# Fitting a helical minibinder to Glr2111

This site on the Glr2111 protein from Cyanophyceae posed a mixed chemical problem. A binder had to cover strands rich in small serine and cysteine side chains while accommodating acidic groups and the arginines of neighboring loops.

Target sequence: MKISLDQVAPVPVTHDPRLNKRVLVKDADARSNLKMLNHARMEPGESFRAHSHASMEEVFYFLEGQGEFCLGDQYLTVSAGDCVLVSAGTAQSCCNTGTRPLVFLAFGVAL

Starting minibinder, 94 residues: MTLKELKEAFEKAKTEEEYFKVLRDGLKFLKERIKEAKGEEDVEEIKEINLAIFRIFNIIYARGFVSEEYDELYEMWIKYKEEFKKVEKEIKSQ

Structure prediction before any mutation:
Amino acid sequence: MKISLDQVAPVPVTHDPRLNKRVLVKDADARSNLKMLNHARMEPGESFRAHSHASMEEVFYFLEGQGEFCLGDQYLTVSAGDCVLVSAGTAQSCCNTGTRPLVFLAFGVAL
Amino acid sequence: MTLKELKEAFEKAKTEEEYFKVLRDGLKFLKERIKEAKGEEDVEEIKEINLAIFRIFNIIYARGFVSEEYDELYEMWIKYKEEFKKVEKEIKSQ
């Protein structure tokens, strides 16, 4: 299957419904433990709320902008080309610290 | 309170009670700095205060200290960020 970003309408983020995401790959599309692949965009000063996933690993890959990713109790600067692996149960949050949109992919693998 | 004092208090905090005190003090400081902001230098300081508060919320969550007060303070912070956006626009239009 092929999914183009411009064909996917934004939907609210479950744990922070003030933010939107585009779901490119859904749980139902995969026959593996792949849970989802999302595209997200945060405007300057926006952040997603701290949360964790007890039974899913999540990988973030940053496409543009600059932000700070909080991984557990670590603070990581993130920008285009950076990748963050979030182990199951680890707290995660992120804020856009730049002057441009922070754009990233997030995909999850169920444990 | 100053930004340096907020950061130092955060570095020293260890208990749930201490983290929530730092968070409450930080939000009060943020609100007052937004009200007093007059120029670009103030805008840049407020962005640093917001980053510090973001880190405090994340540590409280990571330590398992989430509560009804955490949720209330988070909503307060979101309102202050909305106020800041308006002040930022006014200052940048000068």
């Amino acid at each position: 299957m092929k999914i183009s970003l411009d064909q996917v309408a934004p939907v609210p983020v479950t744990h922070d419904p003030r933010l939107n995401k585009r779901v490119l790959v859904k749980d139902a599309d995969a026959r593996s433990n792949l849970k989802m692949l999302n595209h997200a965009r945060m405007e300057p000063g926006e952040s997603f709320r701290a949360h964790s996933h007890a039974s899913m690993e999540e990988v973030f890959y940053f496409l543009e902008g600059q932000g700070e990713f909080c991984l557990g109790d670590q603070y990581l600067t993130v920008s285009a080309g950076d990748c963050v692996l979030v182990s199951a149960g680890t707290a995660q949050s992120c804020c856009n610290t730049g002057t441009r949109p922070l754009v990233f992919l997030a995909f999850g693998v169920a444990l | 309170m100053t930004l340096k004092e907020l950061k130092e208090a955060f570095e020293k905090a260890k208990t749930e009670e201490e983290y929530f005190k730092v968070l409450r003090d930080g939000l009060k400081f943020l609100k007052e700095r937004i009200k007093e902001a007059k120029g670009e230098e103030d805008v840049e300081e407020i962005k640093e205060i917001n980053l510090a508060i973001f880190r405090i919320f994340n540590i409280i969550y990571a330590r398992g200290f989430v509560s009804e007060e955490y949720d209330e303070l988070y909503e307060m912070w979101i309102k202050y960020k909305e106020e800041f956006k308006k002040v930022e626009k006014e200052i940048k239009s000068q």

Binder helix 3 lay across the strands around target C70 and S93, while helix 4 faced target R18, S47 and R49. All structures and effects on binding were computational predictions, not measurements. Each variant was built on and compared with the baseline, the best design up to that point.

## R55->Q and Y61->G

Binder R55 formed a salt bridge with target E68 and touched Y75. Binder Y61 covered target A50, H51 and A91 and hydrogen-bonded to S52. Predicted binding after R55->Q and Y61->G deteriorated sharply.

Q55 still reached E68 through a hydrogen bond, but G61 only grazed A50. Losing the ring, the charge pair or both could explain the drop. Neither mutation was kept.

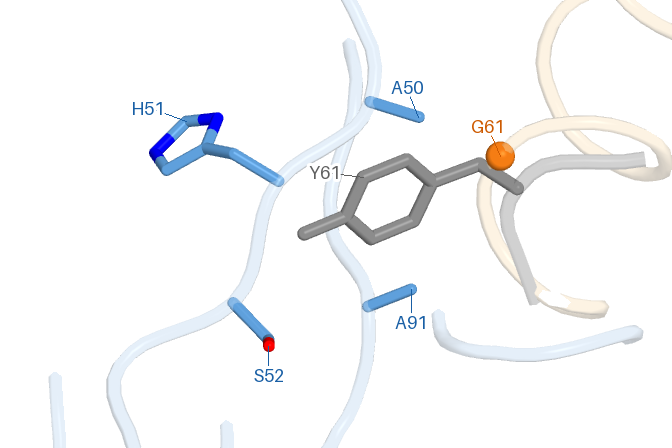
Y61->G near target A50, H51, S52 and A91, with the old side chain gray, the new residue orange and target residues blue. In every panel, a dashed line is a polar contact in that particular model; the text counts only contacts that most of the models share.

## F10->G and R63->L

Binder F10, in helix 1, rested against target Y75, and binder R63 skimmed target D73. The variant with F10->G and R63->L was predicted to bind less strongly and was dropped.

Neither replacement held a target contact, and binder I59 slipped off D73. Glycine may also have destabilized helix 1.

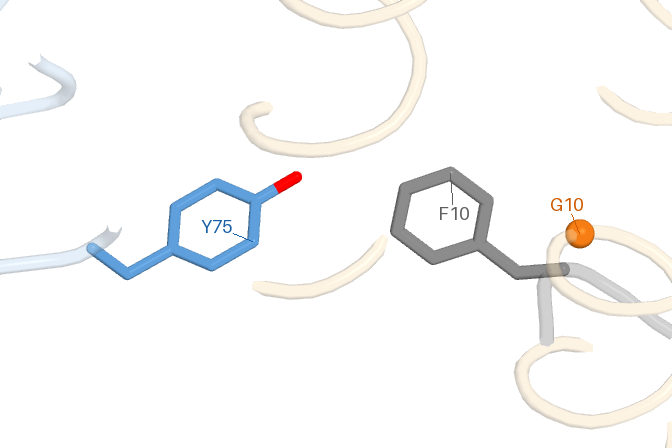
F10->G beside target Y75.

## F54->L

Binder F54, in helix 3, spanned target S47, C70, S93, C94 and C95. Swapping in F54->L left a much weaker predicted binder, so F54 stayed.

Leucine reached only C70 and C95. This patch of small side chains apparently needed a broad aromatic face more than hydrophobicity alone.

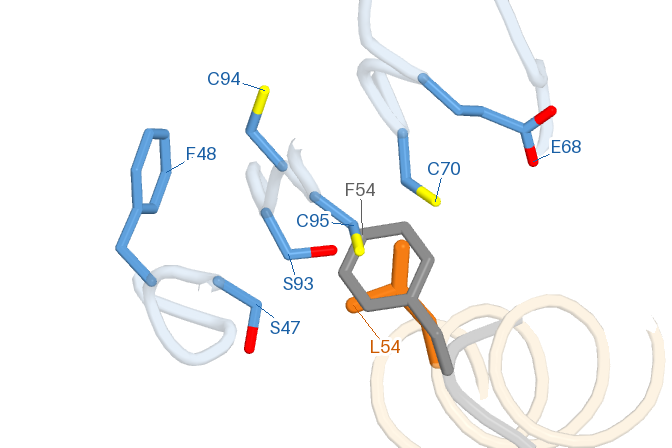
F54->L among target S47, C70, S93, C94 and C95.

## N58->F and I78->Q

Binder N58 touched target C70 and hydrogen-bonded to S93 and the G72 backbone, while binder I78 leaned on target R18. Together, N58->F and I78->Q left computed binding about as it was, and the baseline stood.

F58 spread onto target L71, A91 and Q92 but lost the hydrogen bonds, while Q78 still met R18. Added packing may have offset lost polar bonding.

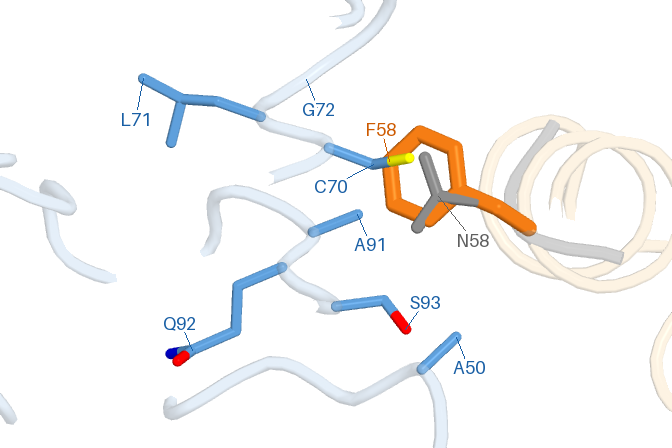
N58->F near target C70, G72, A91 and S93.

## Y61->F and Y70->D

Binder Y61 lay against target A50, H51 and A91 and hydrogen-bonded to S52. Binder Y70, in helix 4, only brushed target R49 and A50. With Y61->F and Y70->D, the binder was predicted to hold the target more firmly, and this became the baseline.

F61 preserved the ring contacts without hydrogen bonding to S52, and D70 formed a salt bridge with R49. The tyrosine hydroxyl at 61 seemed dispensable, though either mutation could have supplied the gain.

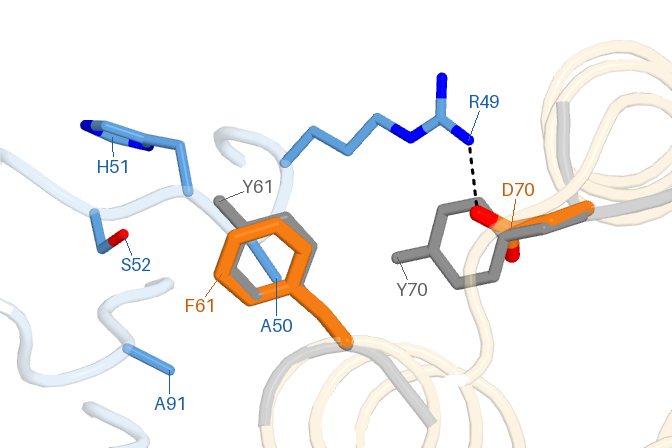
Y61->F and Y70->D with target R49, A50, H51, S52 and A91.

## Y74->W and W77->Y

In binder helix 4, Y74 lay along target R49 and W77 grazed target S47. For the variant with Y74->W and W77->Y, predicted binding strength persisted, and neither mutation was adopted.

W74 still covered R49, suggesting that either ring could serve. Y77 made no lasting contact, and binder D70 lost its salt bridge.

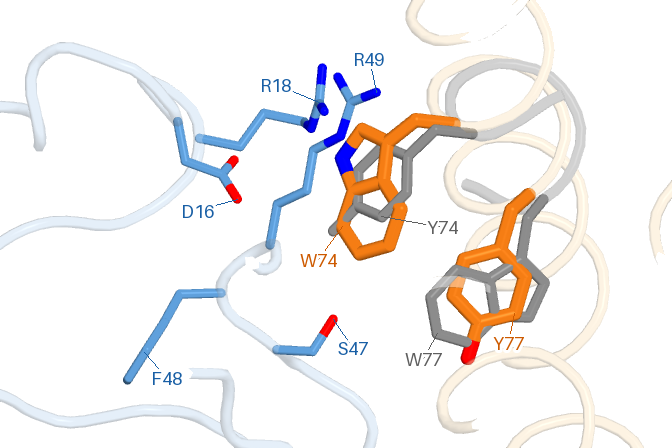
Y74->W and W77->Y near target R18, S47 and R49.

## N58->H

Binder N58 still touched target C70 and hydrogen-bonded to G72 and S93. Modelled binding after N58->H improved, and the mutation was carried forward.

Histidine retained those interactions and added contact with target A91 and Q92, although binder I59 loosened from target D73. A polar ring probably combined asparagine's hydrogen bonding with some of phenylalanine's coverage.

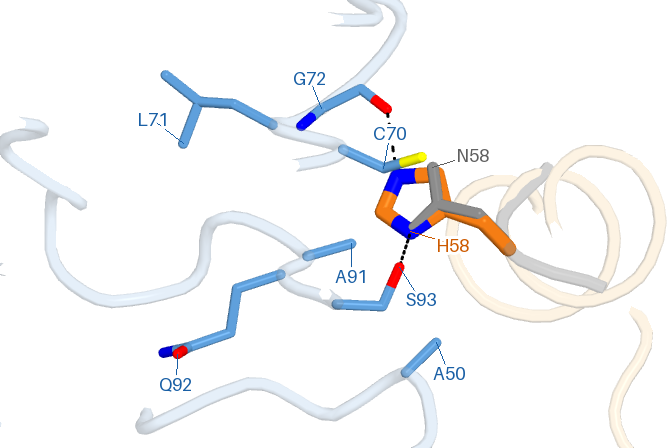
N58->H among target C70, G72, A91, Q92 and S93.

## R55->L and K81->I

Binder R55 paired with target E68 beside Y75, and binder K81 hydrogen-bonded to target S47 and the G45 backbone. The variant with R55->L and K81->I was expected to bind less strongly and was discarded.

L55 retained only Y75, and I81 lost touch with the target. Hydrocarbon side chains cannot replace such polar bonds, a likely cost at either position.

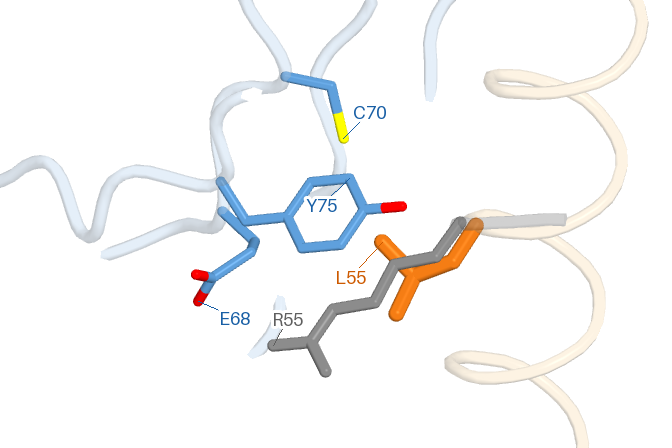
R55->L beside target E68, C70 and Y75.

## E75->N

Binder E75, in helix 4, formed a salt bridge with target R18. Swapping in E75->N left a roughly equal predicted binder, and E75 remained.

N75 scarcely reached R18. The bridge apparently contributed little, as often happens when water competes for the charges.

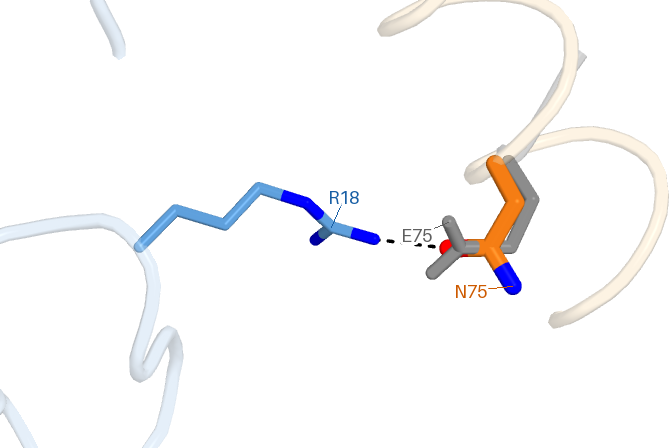
E75->N beside target R18.

## K4->E and I59->M

Binder K4, in helix 1, had no regular target partner, while I59 in helix 3 only skimmed target G72, D73 and Y75. Together, K4->E and I59->M strengthened predicted binding, and both entered the baseline.

M59 settled against D73 and Y75, E4 stayed off the interface, and binder R63 lost a salt bridge to D73. Methionine's longer, flexible chain plausibly fitted better, but it was never tested alone.

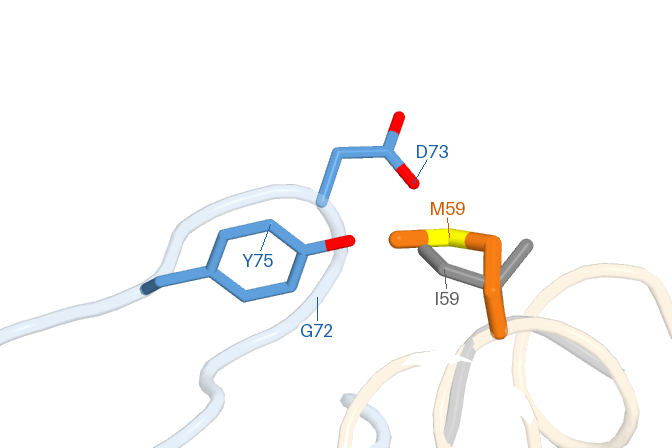
I59->M near target G72, D73 and Y75.

## K47->L and W77->L

Binder K47 and W77 made glancing contact with target T99 and S47, respectively. With K47->L and W77->L, the modelled binder held the target less firmly, so both were rejected.

Neither leucine engaged the target. Losing such faint contacts did not readily explain the decline.

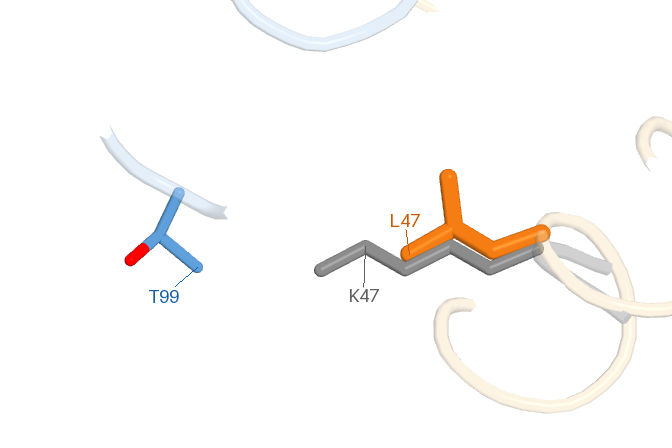
K47->L near target T99.

## L51->P

Binder L51, in helix 3, rested on target E68. For the L51->P variant, predicted binding strength shrank greatly, and leucine stayed.

P51 met target T97 instead. Proline lacks the backbone hydrogen that helical bonding requires, so it probably distorted the helix just ahead of binder F54.

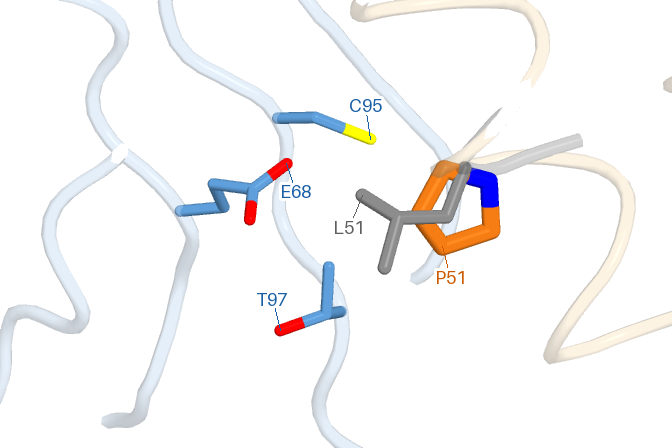
L51->P near target E68, C95 and T97.

## E36->N and A52->V

Neither binder E36 in helix 2 nor A52 in helix 3 consistently touched the target. Computed binding after E36->N and A52->V remained comparable, leaving the baseline unchanged.

Both replacements also stayed clear of the target, which probably explained the tolerance.

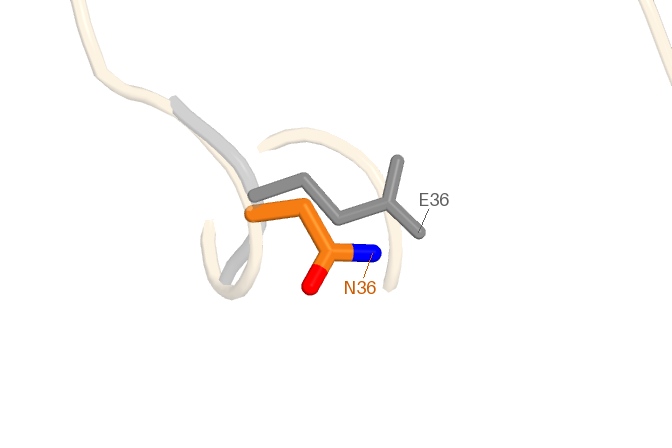
E36->N, with no target residue close enough to draw.

## I78->E

Binder I78, in helix 4, lay against target R18. The I78->E variant was predicted to bind about as strongly and was not retained.

E78 still touched R18 but formed no salt bridge. Merely placing opposite charges together seemed insufficient.

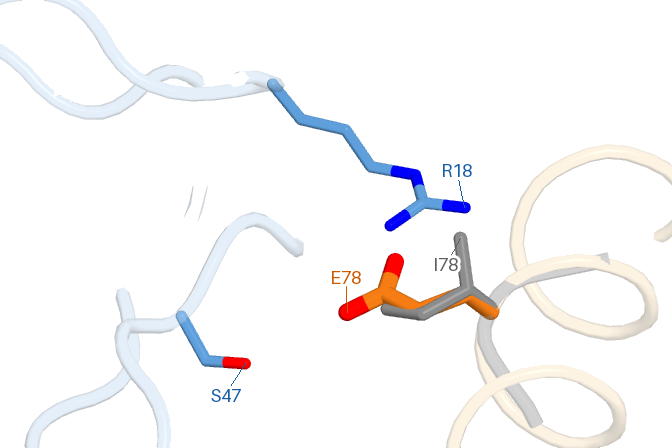
I78->E near target R18 and S47.

## Y80->L

Binder Y80, in helix 4, had no persistent target contact. Swapping in Y80->L left a similarly good predicted binder, and the baseline stood.

Leucine found no partner either, suggesting little role in recognition.

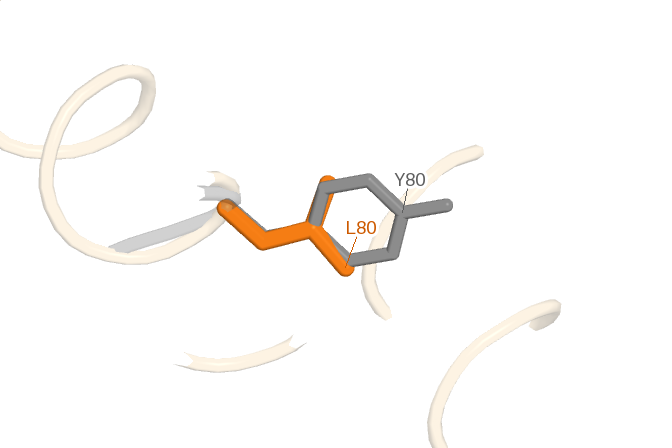
Y80->L, with no target residue near enough to show.

## F57->L and I78->E

Binder F57 brushed target A50, and binder I78 touched target R18. Together, F57->L and I78->E left modelled binding essentially as it was, and neither was kept.

L57 still grazed A50, and binder D70 lost its salt bridge. E78 met R18 but also approached target D16, whose like charge may have offset any attraction.

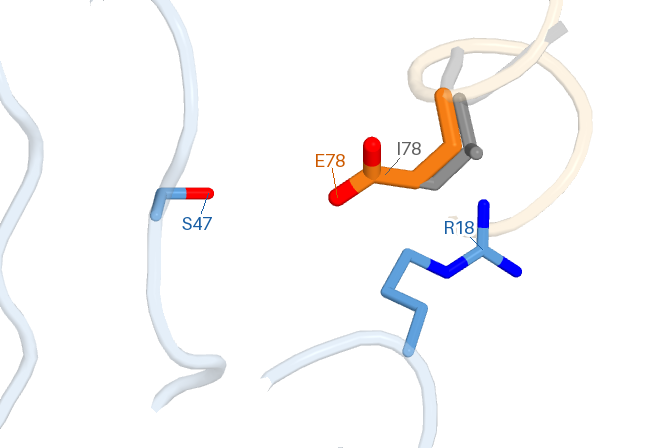
I78->E beside target R18 and S47.

## E11->N and F57->L

Binder E11, in helix 1, lay off the interface, while F57 lightly touched target A50. With E11->N and F57->L, the binder was predicted to hold the target about as firmly, so the baseline remained.

Neither new residue maintained a target contact, suggesting that the touch on A50 mattered little.

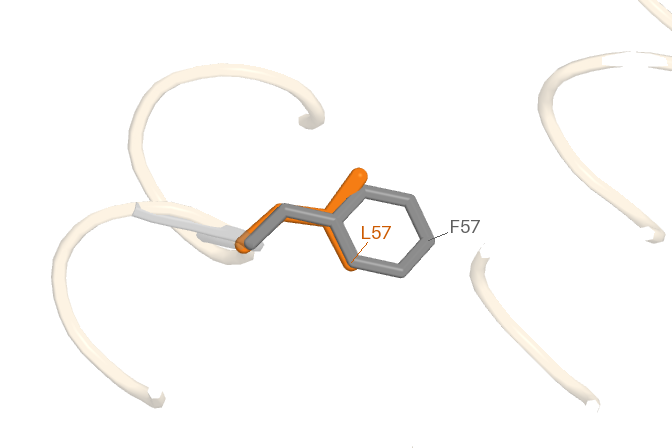
F57->L, with no target residue within drawing range.

## What this target wants from a binder

The best design carried K4->E, N58->H, I59->M, Y61->F and Y70->D. Its predicted binding was far better than the starting design's, and its interface was modelled with confidence.

Final sequence: MTLEELKEAFEKAKTEEEYFKVLRDGLKFLKERIKEAKGEEDVEEIKEINLAIFRIFHMIFARGFVSEEDDELYEMWIKYKEEFKKVEKEIKSQ

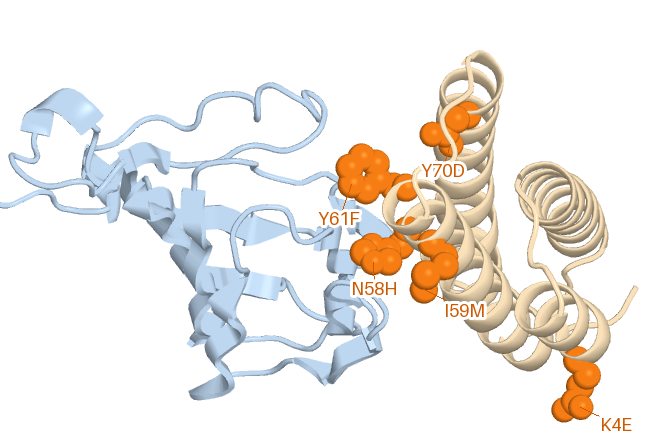
The final complex, with the target pale blue, the binder pale orange and side chains that differ from the start as orange spheres.

The predictions favored an unbroken binder helix 3 carrying a broad aromatic ring at 54, a hydrogen-bonding ring at 58 and an aromatic ring at 61, where no hydroxyl was needed. Paired mutations gave less direct support for flexible methionine at 59 and for arginine at 55, opposite target E68.

On helix 4, the favored design surrounded target R49 with acidic residues at 70 and 71 and an aromatic at 74, although the D70 salt bridge could lapse without evident cost. Binder K81 supplied hydrogen bonds to target G45 and S47. Binder positions 57, 75, 78 and 80 tolerated the replacements tried.

The predictions argued most directly against proline at 51 and shrinking F54 to leucine. With individual effects unresolved, they also disfavored variants that put glycine at 10 or 61, made both 55 and 81 hydrophobic, or placed leucine at both 47 and 77.